# Designing a nanobody against a DUF1330 domain

The starting design is a nanobody modelled against a DUF1330 domain-containing protein from Steroidobacteraceae. It sits across a helical stretch of the target and the neighbouring strands. All structures and changes in binding described here come from computational prediction, with no laboratory measurement.

Target sequence: MTAYVVIIRNKTVEPKHFEKYFQLAPLAPAQKASFVAKNSEFEVLEGPPAETAVILSFPSMEDARAWYRSDEYQAAVAHRLKAADYRTLLIDGQINLPGA

Starting nanobody: QVQLQESGGGLVQAGGSLRLSCAASGNSDSLLNSGWYRQAPGKEREFVAAILWDGYRLYADSVKGRFTISRDNAKNTVYLQMNSLKPEDTAVYYCASPSQSYWGQGTQVTVSS

The predicted pose of the binder on its target:
């Protein structure tokens, strides 16, 4: 039932846009996000380089989608996406055993 | 309720250094997107530095290379190390998480020539 959002910053491009993101970026009251990793250490073990990664958890896939699609988040994320190249994944944390 | 408490301000000669601290009471996540603004008398409040929830650090052009922001999650505290201070850095410095409307009361920094 827990959902995970993995946010990977691949490369910073125009960091000036982070200022507006900072002003707008809601961990807003409608947010149900929690940090799974508070990201004190980061290492790319394989694949392309990346600057950092963060993992959030939400109570459900629906909560994560509502957060991502919210007007507040979308207004802020537009600036973050101008500032840097990201890859963001939403993953259902439910364990689905085969042949159940 | 989150409260932000600044400390470390004061009077310093040009070329000197100060370290500002911002301690948050309450949830440790209250400082995830936090930073510093400053306001000189008769001027608009301006951005100084921020540290984002993913650890990215950003600075106003006027302070790049002189100021360093950092965060100690265990102490729920954000720091601003200010080196090579100039008279134009004189202002009240505010710790803030503006998207959540968390603002400190401010600490005075005065740089004499």
């Amino acid at each position: 039932m827990t959902a995970y959002v993995v946010i990977i910053r691949n490369k910073t491009v125009e960091p000036k846009h982070f200022e507006k993101y900072f002003q707008l970026a809601p961990l807003a009251p409608a947010q149900k996000a929690s940090f799974v990793a508070k990201n004190s250490e980061f290492e790319v073990l394989e694949g392309p380089p990346a600057e950092t990664a963060v993992i959030l958890s939400f109570p459900s896939m629906e909560d994560a989608r509502a957060w991502y699609r919210s007007d507040e988040y979308q207004a802020a994320v537009a600036h973050r996406l101008k500032a840097a190249d990201y890859r963001t994944l939403l993953i259902d944390g439910q364990i689905n055993l085969p042949g159940a | 309720q989150v409260q932000l408490q600044e400390s470390g301000g004061g009077l310093v000669q040009a070329g000197g250094s100060l370290r500002l601290s911002c301690a948050a009471s309450g949830n440790s996540d209250s400082l995830l997107n936090s930073g510093w603004y400053r306001q000189a008398p008769g001027k608009e409040r301006e951005f100084v530095a921020a540290i984002l929830w993913d650890g990215y650090r950003l600075y106003a052009d006027s302070v790049k290379g002189r100021f360093t922001i950092s965060r100690d999650n265990a102490k729920n505290t954000v720091y601003l190390q200010m080196n090579s201070l100039k008279p134009e850095d004189t202002a009240v410095y505010y710790c803030a998480s503006p998207s959540q409307s968390y603002w400190g009361q401010g600490t005075q920094v005065t740089v004499s020539s």

Numbering is sequential along each chain, rather than following an antibody scheme.

The target's Phe22, on a helix, is surrounded by binder Asn33, Tyr37, Phe47, Ala50, Leu52 and Pro98. The binder's CDR2 loop covers target Phe18 and Tyr21 and reaches the strands at Ile7 and Arg9, while CDR1 and CDR3 meet near target Leu27. Each design is compared with the reference, the best design so far, which is initially the starting nanobody.

## CDR2 and the flanking loops

The first design changes leucine 52 to arginine and tyrosine 56 to isoleucine in CDR2, and glutamine 100 to valine in CDR3. It is expected to reduce affinity greatly. In the reference, binder Leu52 lies against target Phe18, Tyr21 and Phe22; Tyr56 covers target Arg9, Thr12, Pro15 and Phe18; and Gln100 touches target Leu27. The new design cannot be placed reliably. A charge among aromatic rings is a plausible cause, though the changes cannot be separated.

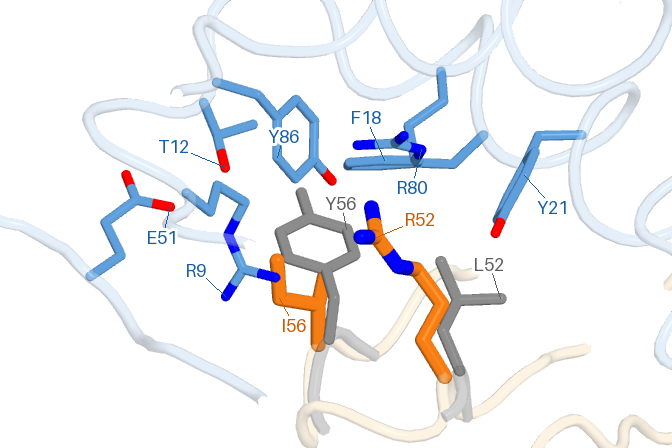
Leucine 52 to arginine and tyrosine 56 to isoleucine, overlaid on the reference pose near target Arg9, Phe18 and Tyr21, with old side chains gray, new ones orange and target residues blue. The close-ups each come from a single predicted structure, whose polar contacts are dashed; the text counts only contacts that most of the models share.

Combining tyrosine 56 to proline, proline 98 to valine and glutamine 100 to phenylalanine is expected to reduce affinity. No dependable pose emerges. Proline lacks tyrosine's broad ring and constrains the CDR2 backbone, but the CDR3 changes, facing target Phe22 and Leu27, may also contribute.

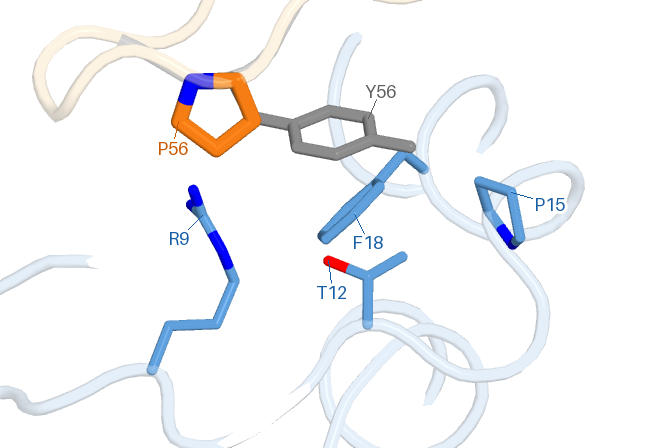
Tyrosine 56 to proline, overlaid on the reference pose beside target Arg9, Thr12, Pro15 and Phe18.

Changing aspartate 29 to tryptophan in CDR1 leaves expected affinity about the same. The aspartate only grazes target Phe35, whereas the tryptophan rests against both Phe35 and Ala30. Meanwhile, binder Ser99 loses contact with target Leu24. Extra packing at this edge brings no evident benefit.

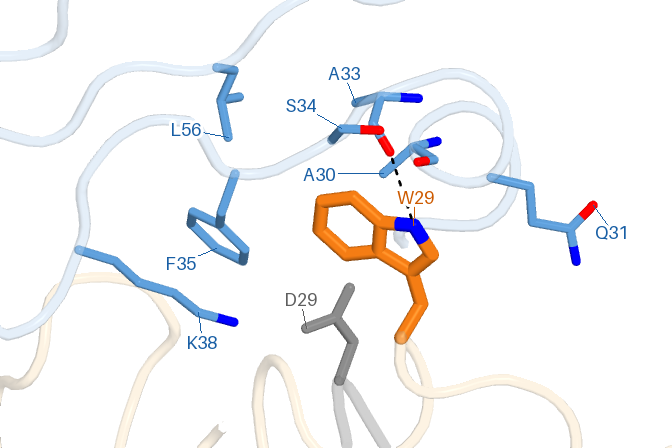
Aspartate 29 to tryptophan, with target Ala30, Phe35 and Lys38.

On its own, tyrosine 56 to arginine is expected to reduce affinity sharply. The model finds no convincing placement. This isolates the position: the tyrosine ring probably matters as a cover for target Pro15 and Phe18, and its replacement would bring a positive charge close to target Arg9.

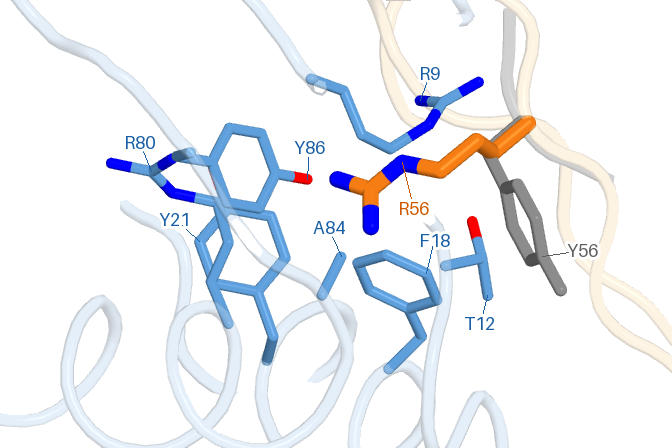
Tyrosine 56 to arginine, overlaid on the reference pose near target Arg9, Thr12 and Phe18.

With serine 28 to threonine, proline 98 to histidine and glutamine 100 to methionine, expected affinity is essentially unchanged. In CDR1, Thr28 brushes target Lys38, and Asp29 gains a hydrogen bond to the target's Phe35 backbone. In CDR3, His98 keeps target Phe22 and adds Gln23. Target Leu27 loses binder residues 32 and 100 but gains Ser99, which leaves target Leu24. These gains and losses may simply cancel.

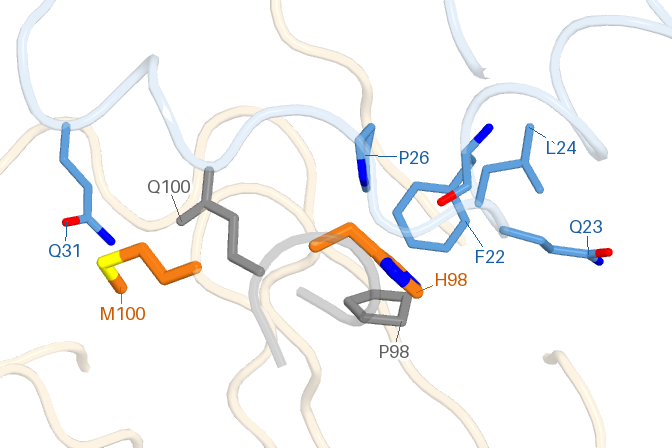
Proline 98 to histidine and glutamine 100 to methionine near target Phe22, Gln23 and Pro26, with the old binder overlaid on the new pose.

Serine 30 to glycine is likewise expected to leave affinity much as it is. This CDR1 serine has no stable partner, and the more flexible glycine only skims target Leu27. Binder Pro98 picks up target Gln23, without apparent advantage.

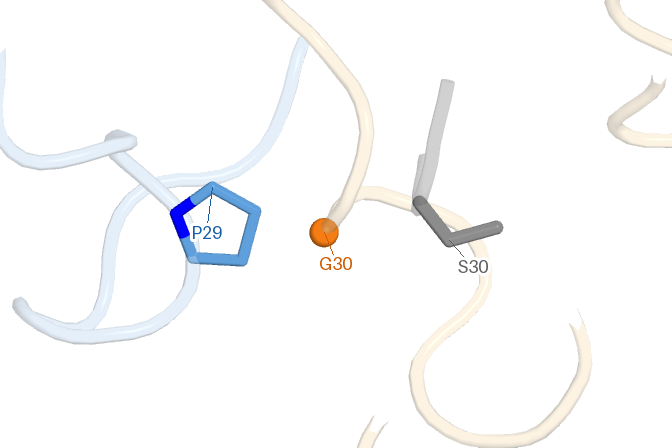
Serine 30 to glycine, near target Pro29.

The next design carries serine 28 to tryptophan, tyrosine 56 to aspartate and proline 98 to tyrosine, and is expected to reduce affinity substantially. Its pose is unresolved. Aspartate might pair with target Arg9, but it cannot cover Pro15 and Phe18 as tyrosine does. The rings added in CDR1 and CDR3 could also interfere.

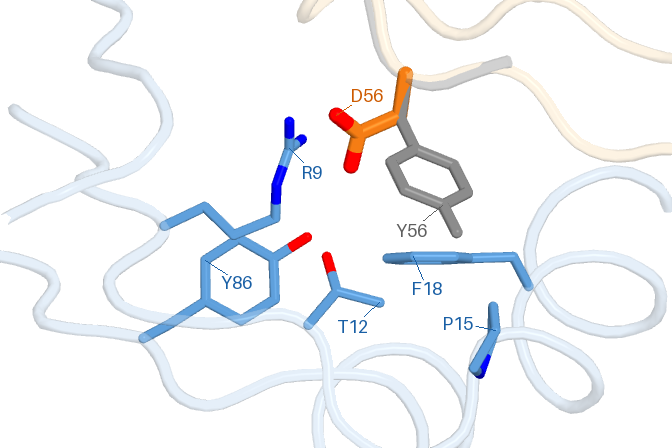
Tyrosine 56 to aspartate, overlaid on the reference pose near target Arg9, Pro15 and Phe18.

## The target's strands and the surroundings of Phe22

Serine 34 to phenylalanine, glycine 35 to serine and aspartate 54 to phenylalanine are together expected to reduce affinity greatly. In the reference, the small CDR1 residues lie just within reach of target Phe22, while Asp54 in CDR2 forms a salt bridge with target Arg9. The design yields no trustworthy pose. Removing the charge pair and crowding Phe22 are both reasonable explanations.

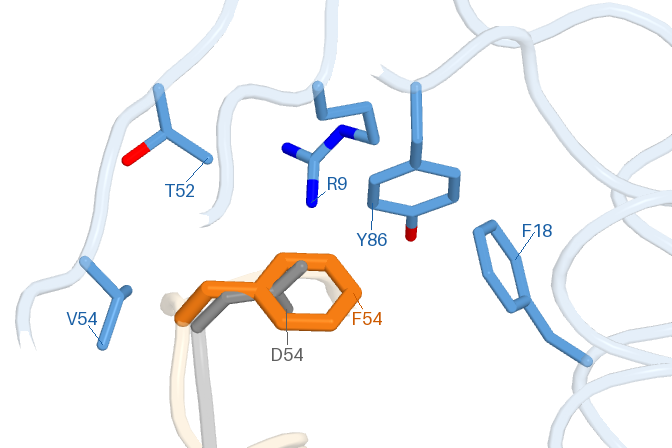
Aspartate 54 to phenylalanine, overlaid on the reference pose near target Arg9, Thr52 and Tyr86.

Changing tryptophan 53 to lysine in CDR2 is expected to reduce affinity steeply. The tryptophan nestles among target Ile7, Tyr21, Phe35 and Val54 and hydrogen-bonds to Tyr21. With lysine, the model cannot settle on a placement. A slender, charged side chain is probably a poor match for this largely nonpolar pocket.

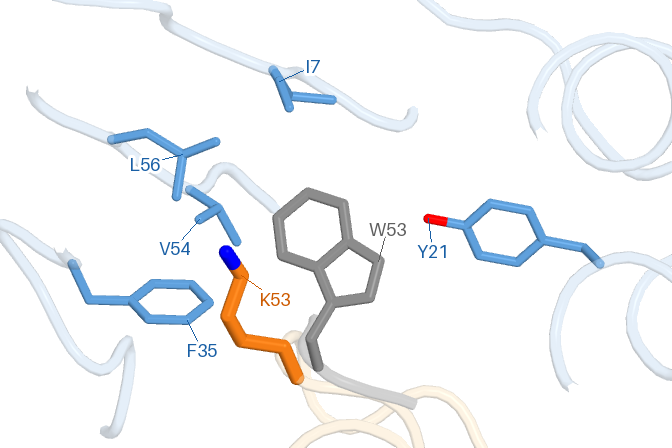
Tryptophan 53 to lysine, overlaid on the reference pose among target Ile7, Tyr21, Phe35 and Val54.

A CDR1 design with aspartate 29 to glutamate, leucine 32 to isoleucine and asparagine 33 to proline has about the same expected affinity as the reference. Glu29 and Pro33 make no lasting contacts, and residue 32 trades target Leu27 and Phe35 for a faint touch on Lys38. Binder Leu52 also loses target Tyr21, and Ser99 loses target Leu24 and its hydrogen bond to Ala25. The contacts do not explain why so much loss is tolerated.

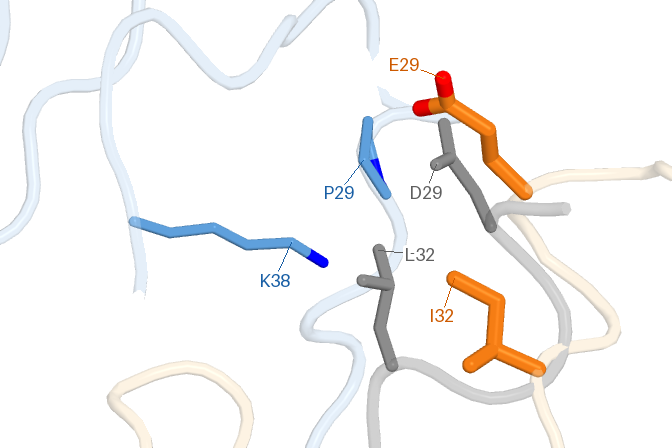
Leucine 32 to isoleucine and aspartate 29 to glutamate near target Pro29 and Lys38, with the old binder overlaid on the new pose.

Serine 34 to alanine makes little difference to expected affinity. Both side chains only graze target Phe22, suggesting that this CDR1 hydroxyl is dispensable.

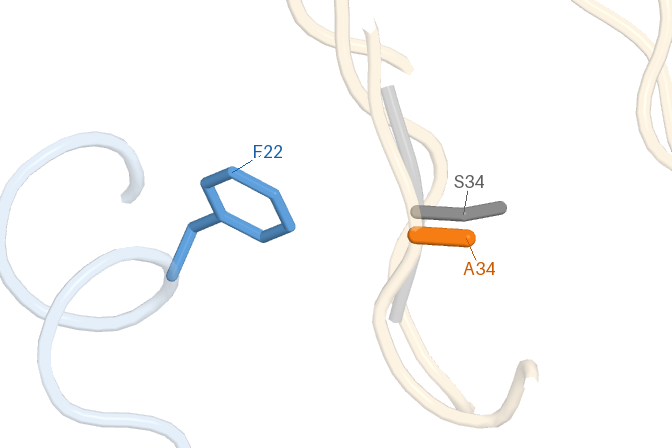
Serine 34 to alanine, beside target Phe22.

Alanine 50 to methionine, leucine 52 to lysine and serine 99 to arginine are jointly expected to reduce affinity by a wide margin. No reliable pose results. The CDR2 changes put bulk and charge against target Phe22, while the CDR3 change replaces a serine that hydrogen-bonds to the target's Ala25 backbone. Any of them could be responsible.

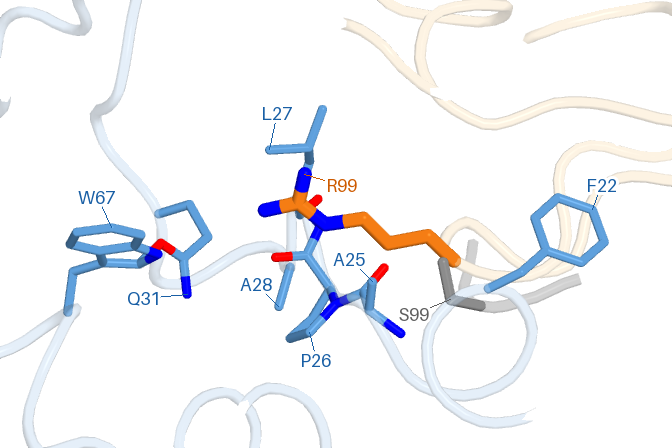
Serine 99 to arginine, overlaid on the reference pose near target Phe22, Ala25, Pro26 and Leu27.

## The loop around the target's Ala25

Taken alone, glutamine 100 to phenylalanine is expected to be roughly neutral for affinity. The ring rests on target Leu27 as the glutamine does, while binder Leu32 loses Leu27 and Ser99 loses target Leu24. This suggests that the earlier decline with Phe100 involves the accompanying changes at positions 56 or 98.

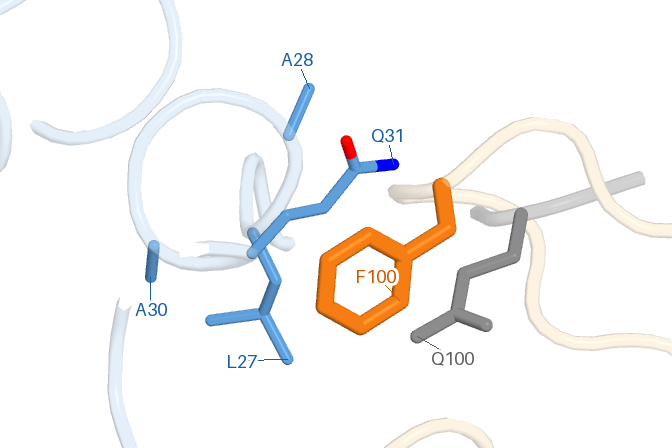
Glutamine 100 to phenylalanine, with target Leu27, Ala30 and Gln31.

Expected affinity also holds steady with leucine 32 to isoleucine alone. The new CDR1 side chain keeps target Leu27 and Phe35 and reaches Lys38. Either nonpolar shape seems acceptable here.

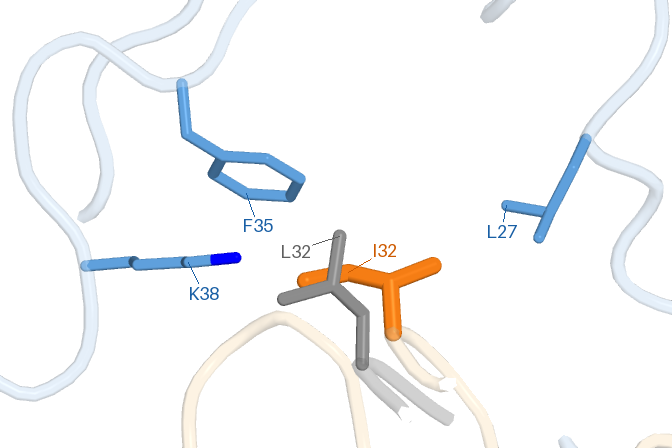
Leucine 32 to isoleucine, with target Leu27, Phe35 and Lys38.

Serine 30 to glycine, serine 34 to leucine and proline 98 to serine are together expected to enhance affinity. This design becomes the reference, carrying all three changes forward. In CDR1, Gly30 and Leu34 only brush target Ala30 and Phe22, respectively. In CDR3, Ser98 keeps target Phe22, adds Ala25 and hydrogen-bonds to the Ala25 backbone. Binder Ser99 gains a backbone-to-backbone hydrogen bond with target Phe22, and binder Ser101 and Tyr102 settle against target Leu27. Contacts from binder Trp53 to target Phe35 and from Ser99 to target Leu24 disappear.

Replacing the rigid proline may let CDR3 fit the target's backbone more closely. That remains an inference: Gly30 is neutral alone, but neither Leu34 nor Ser98 is tested separately.

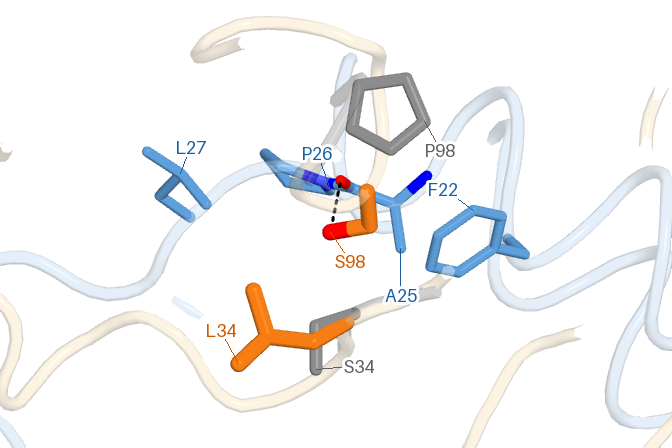
Proline 98 to serine and serine 34 to leucine near target Phe22, Ala25 and Leu27, with the old binder overlaid on the new pose.

## The surface around the target's Tyr21 and Arg9

On this new reference, tryptophan 53 to phenylalanine is expected to enhance affinity greatly, and the change is kept. The tryptophan here contacts target Ile7, Tyr21, Val54, Arg80 and Tyr86. Phenylalanine gives up Val54 and the hydrogen bond to Tyr21, retains the other packing and regains Phe35. Binder Asp54 also comes to rest against target Tyr86. Considered alongside the lysine result, this suggests that a compact nonpolar ring suits the pocket and that its fit matters more than the hydrogen bond.

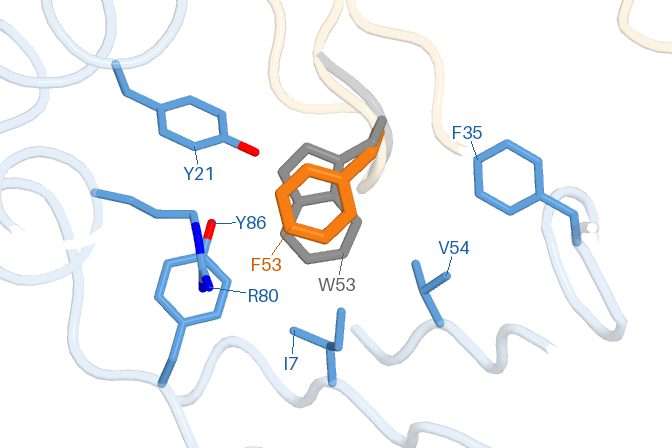
Tryptophan 53 to phenylalanine, among target Ile7, Tyr21, Phe35, Val54, Arg80 and Tyr86.

Adding leucine 31 to aspartate, aspartate 54 to glutamate and leucine 58 to valine is expected to reduce affinity heavily, so the reference stands. In CDR1, residue 31 loses its light touch on target Leu27. In CDR2, Glu54 preserves the salt bridge to target Arg9 and the hydrogen bond to Tyr86, and adds Thr52, while the shorter Val58 keeps target Phe18 but loses Glu19. Binder Phe53 leaves target Arg80 and Tyr86 for Val54, and framework Asn73 loses target Lys38. Disturbed packing may explain the decline, but no single change can be blamed.

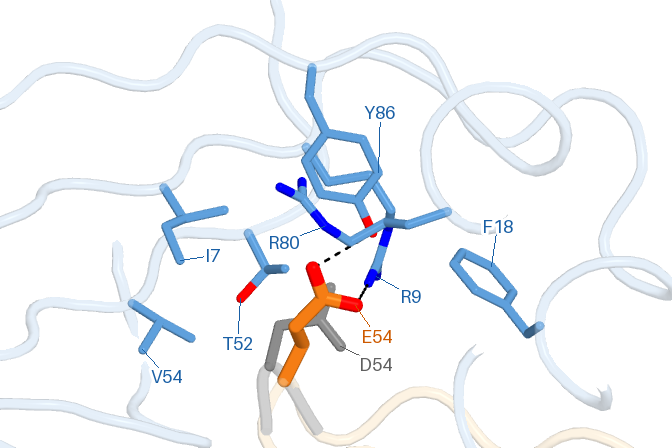
Aspartate 54 to glutamate, with target Arg9, Thr52 and Tyr86.

## What this target wants from a binder

The best design overall combines serine 30 to glycine, serine 34 to leucine, tryptophan 53 to phenylalanine and proline 98 to serine. Its interface is modelled with confidence, and its expected affinity is far above that of the starting nanobody.

Final nanobody: QVQLQESGGGLVQAGGSLRLSCAASGNSDGLLNLGWYRQAPGKEREFVAAILFDGYRLYADSVKGRFTISRDNAKNTVYLQMNSLKPEDTAVYYCASSSQSYWGQGTQVTVSS

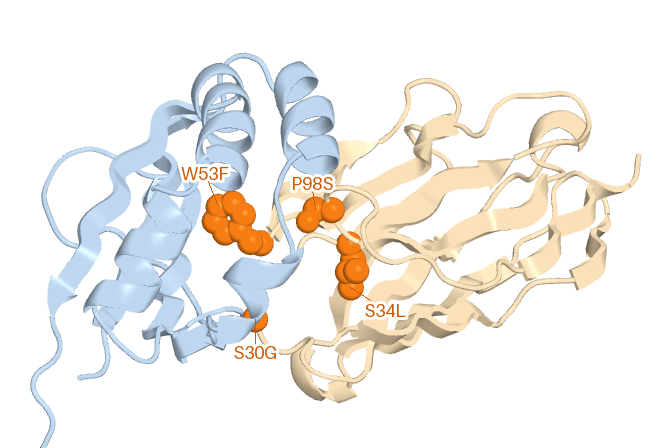
The final complex, with the target pale blue, the binder pale orange and side chains that differ from the start as orange spheres.

The predictions favor an interface carried by aromatic residues in CDR2: phenylalanine at 53, in the pocket lined by target Ile7, Tyr21, Phe35, Arg80 and Tyr86, and tyrosine at 56, over target Pro15 and Phe18. These positions have the most direct evidence. With less certainty, the predictions favor keeping binder Asp54 opposite target Arg9, Leu52 and Leu58 against target Phe18, and a small Ala50 beside target Phe22, which framework Tyr37 and Phe47 also enclose. In CDR3, they favor serines at 98 and 99, hydrogen-bonded to the target's backbone around Phe22 to Ala25.

Binder positions 28 to 30, 32 and 100 tolerate substitution, but added bulk at 29 or 100 offers no predicted gain. Above all, the predictions argue against positive charge at 53 or 56, and probably at 52, and against giving up the ring at 56.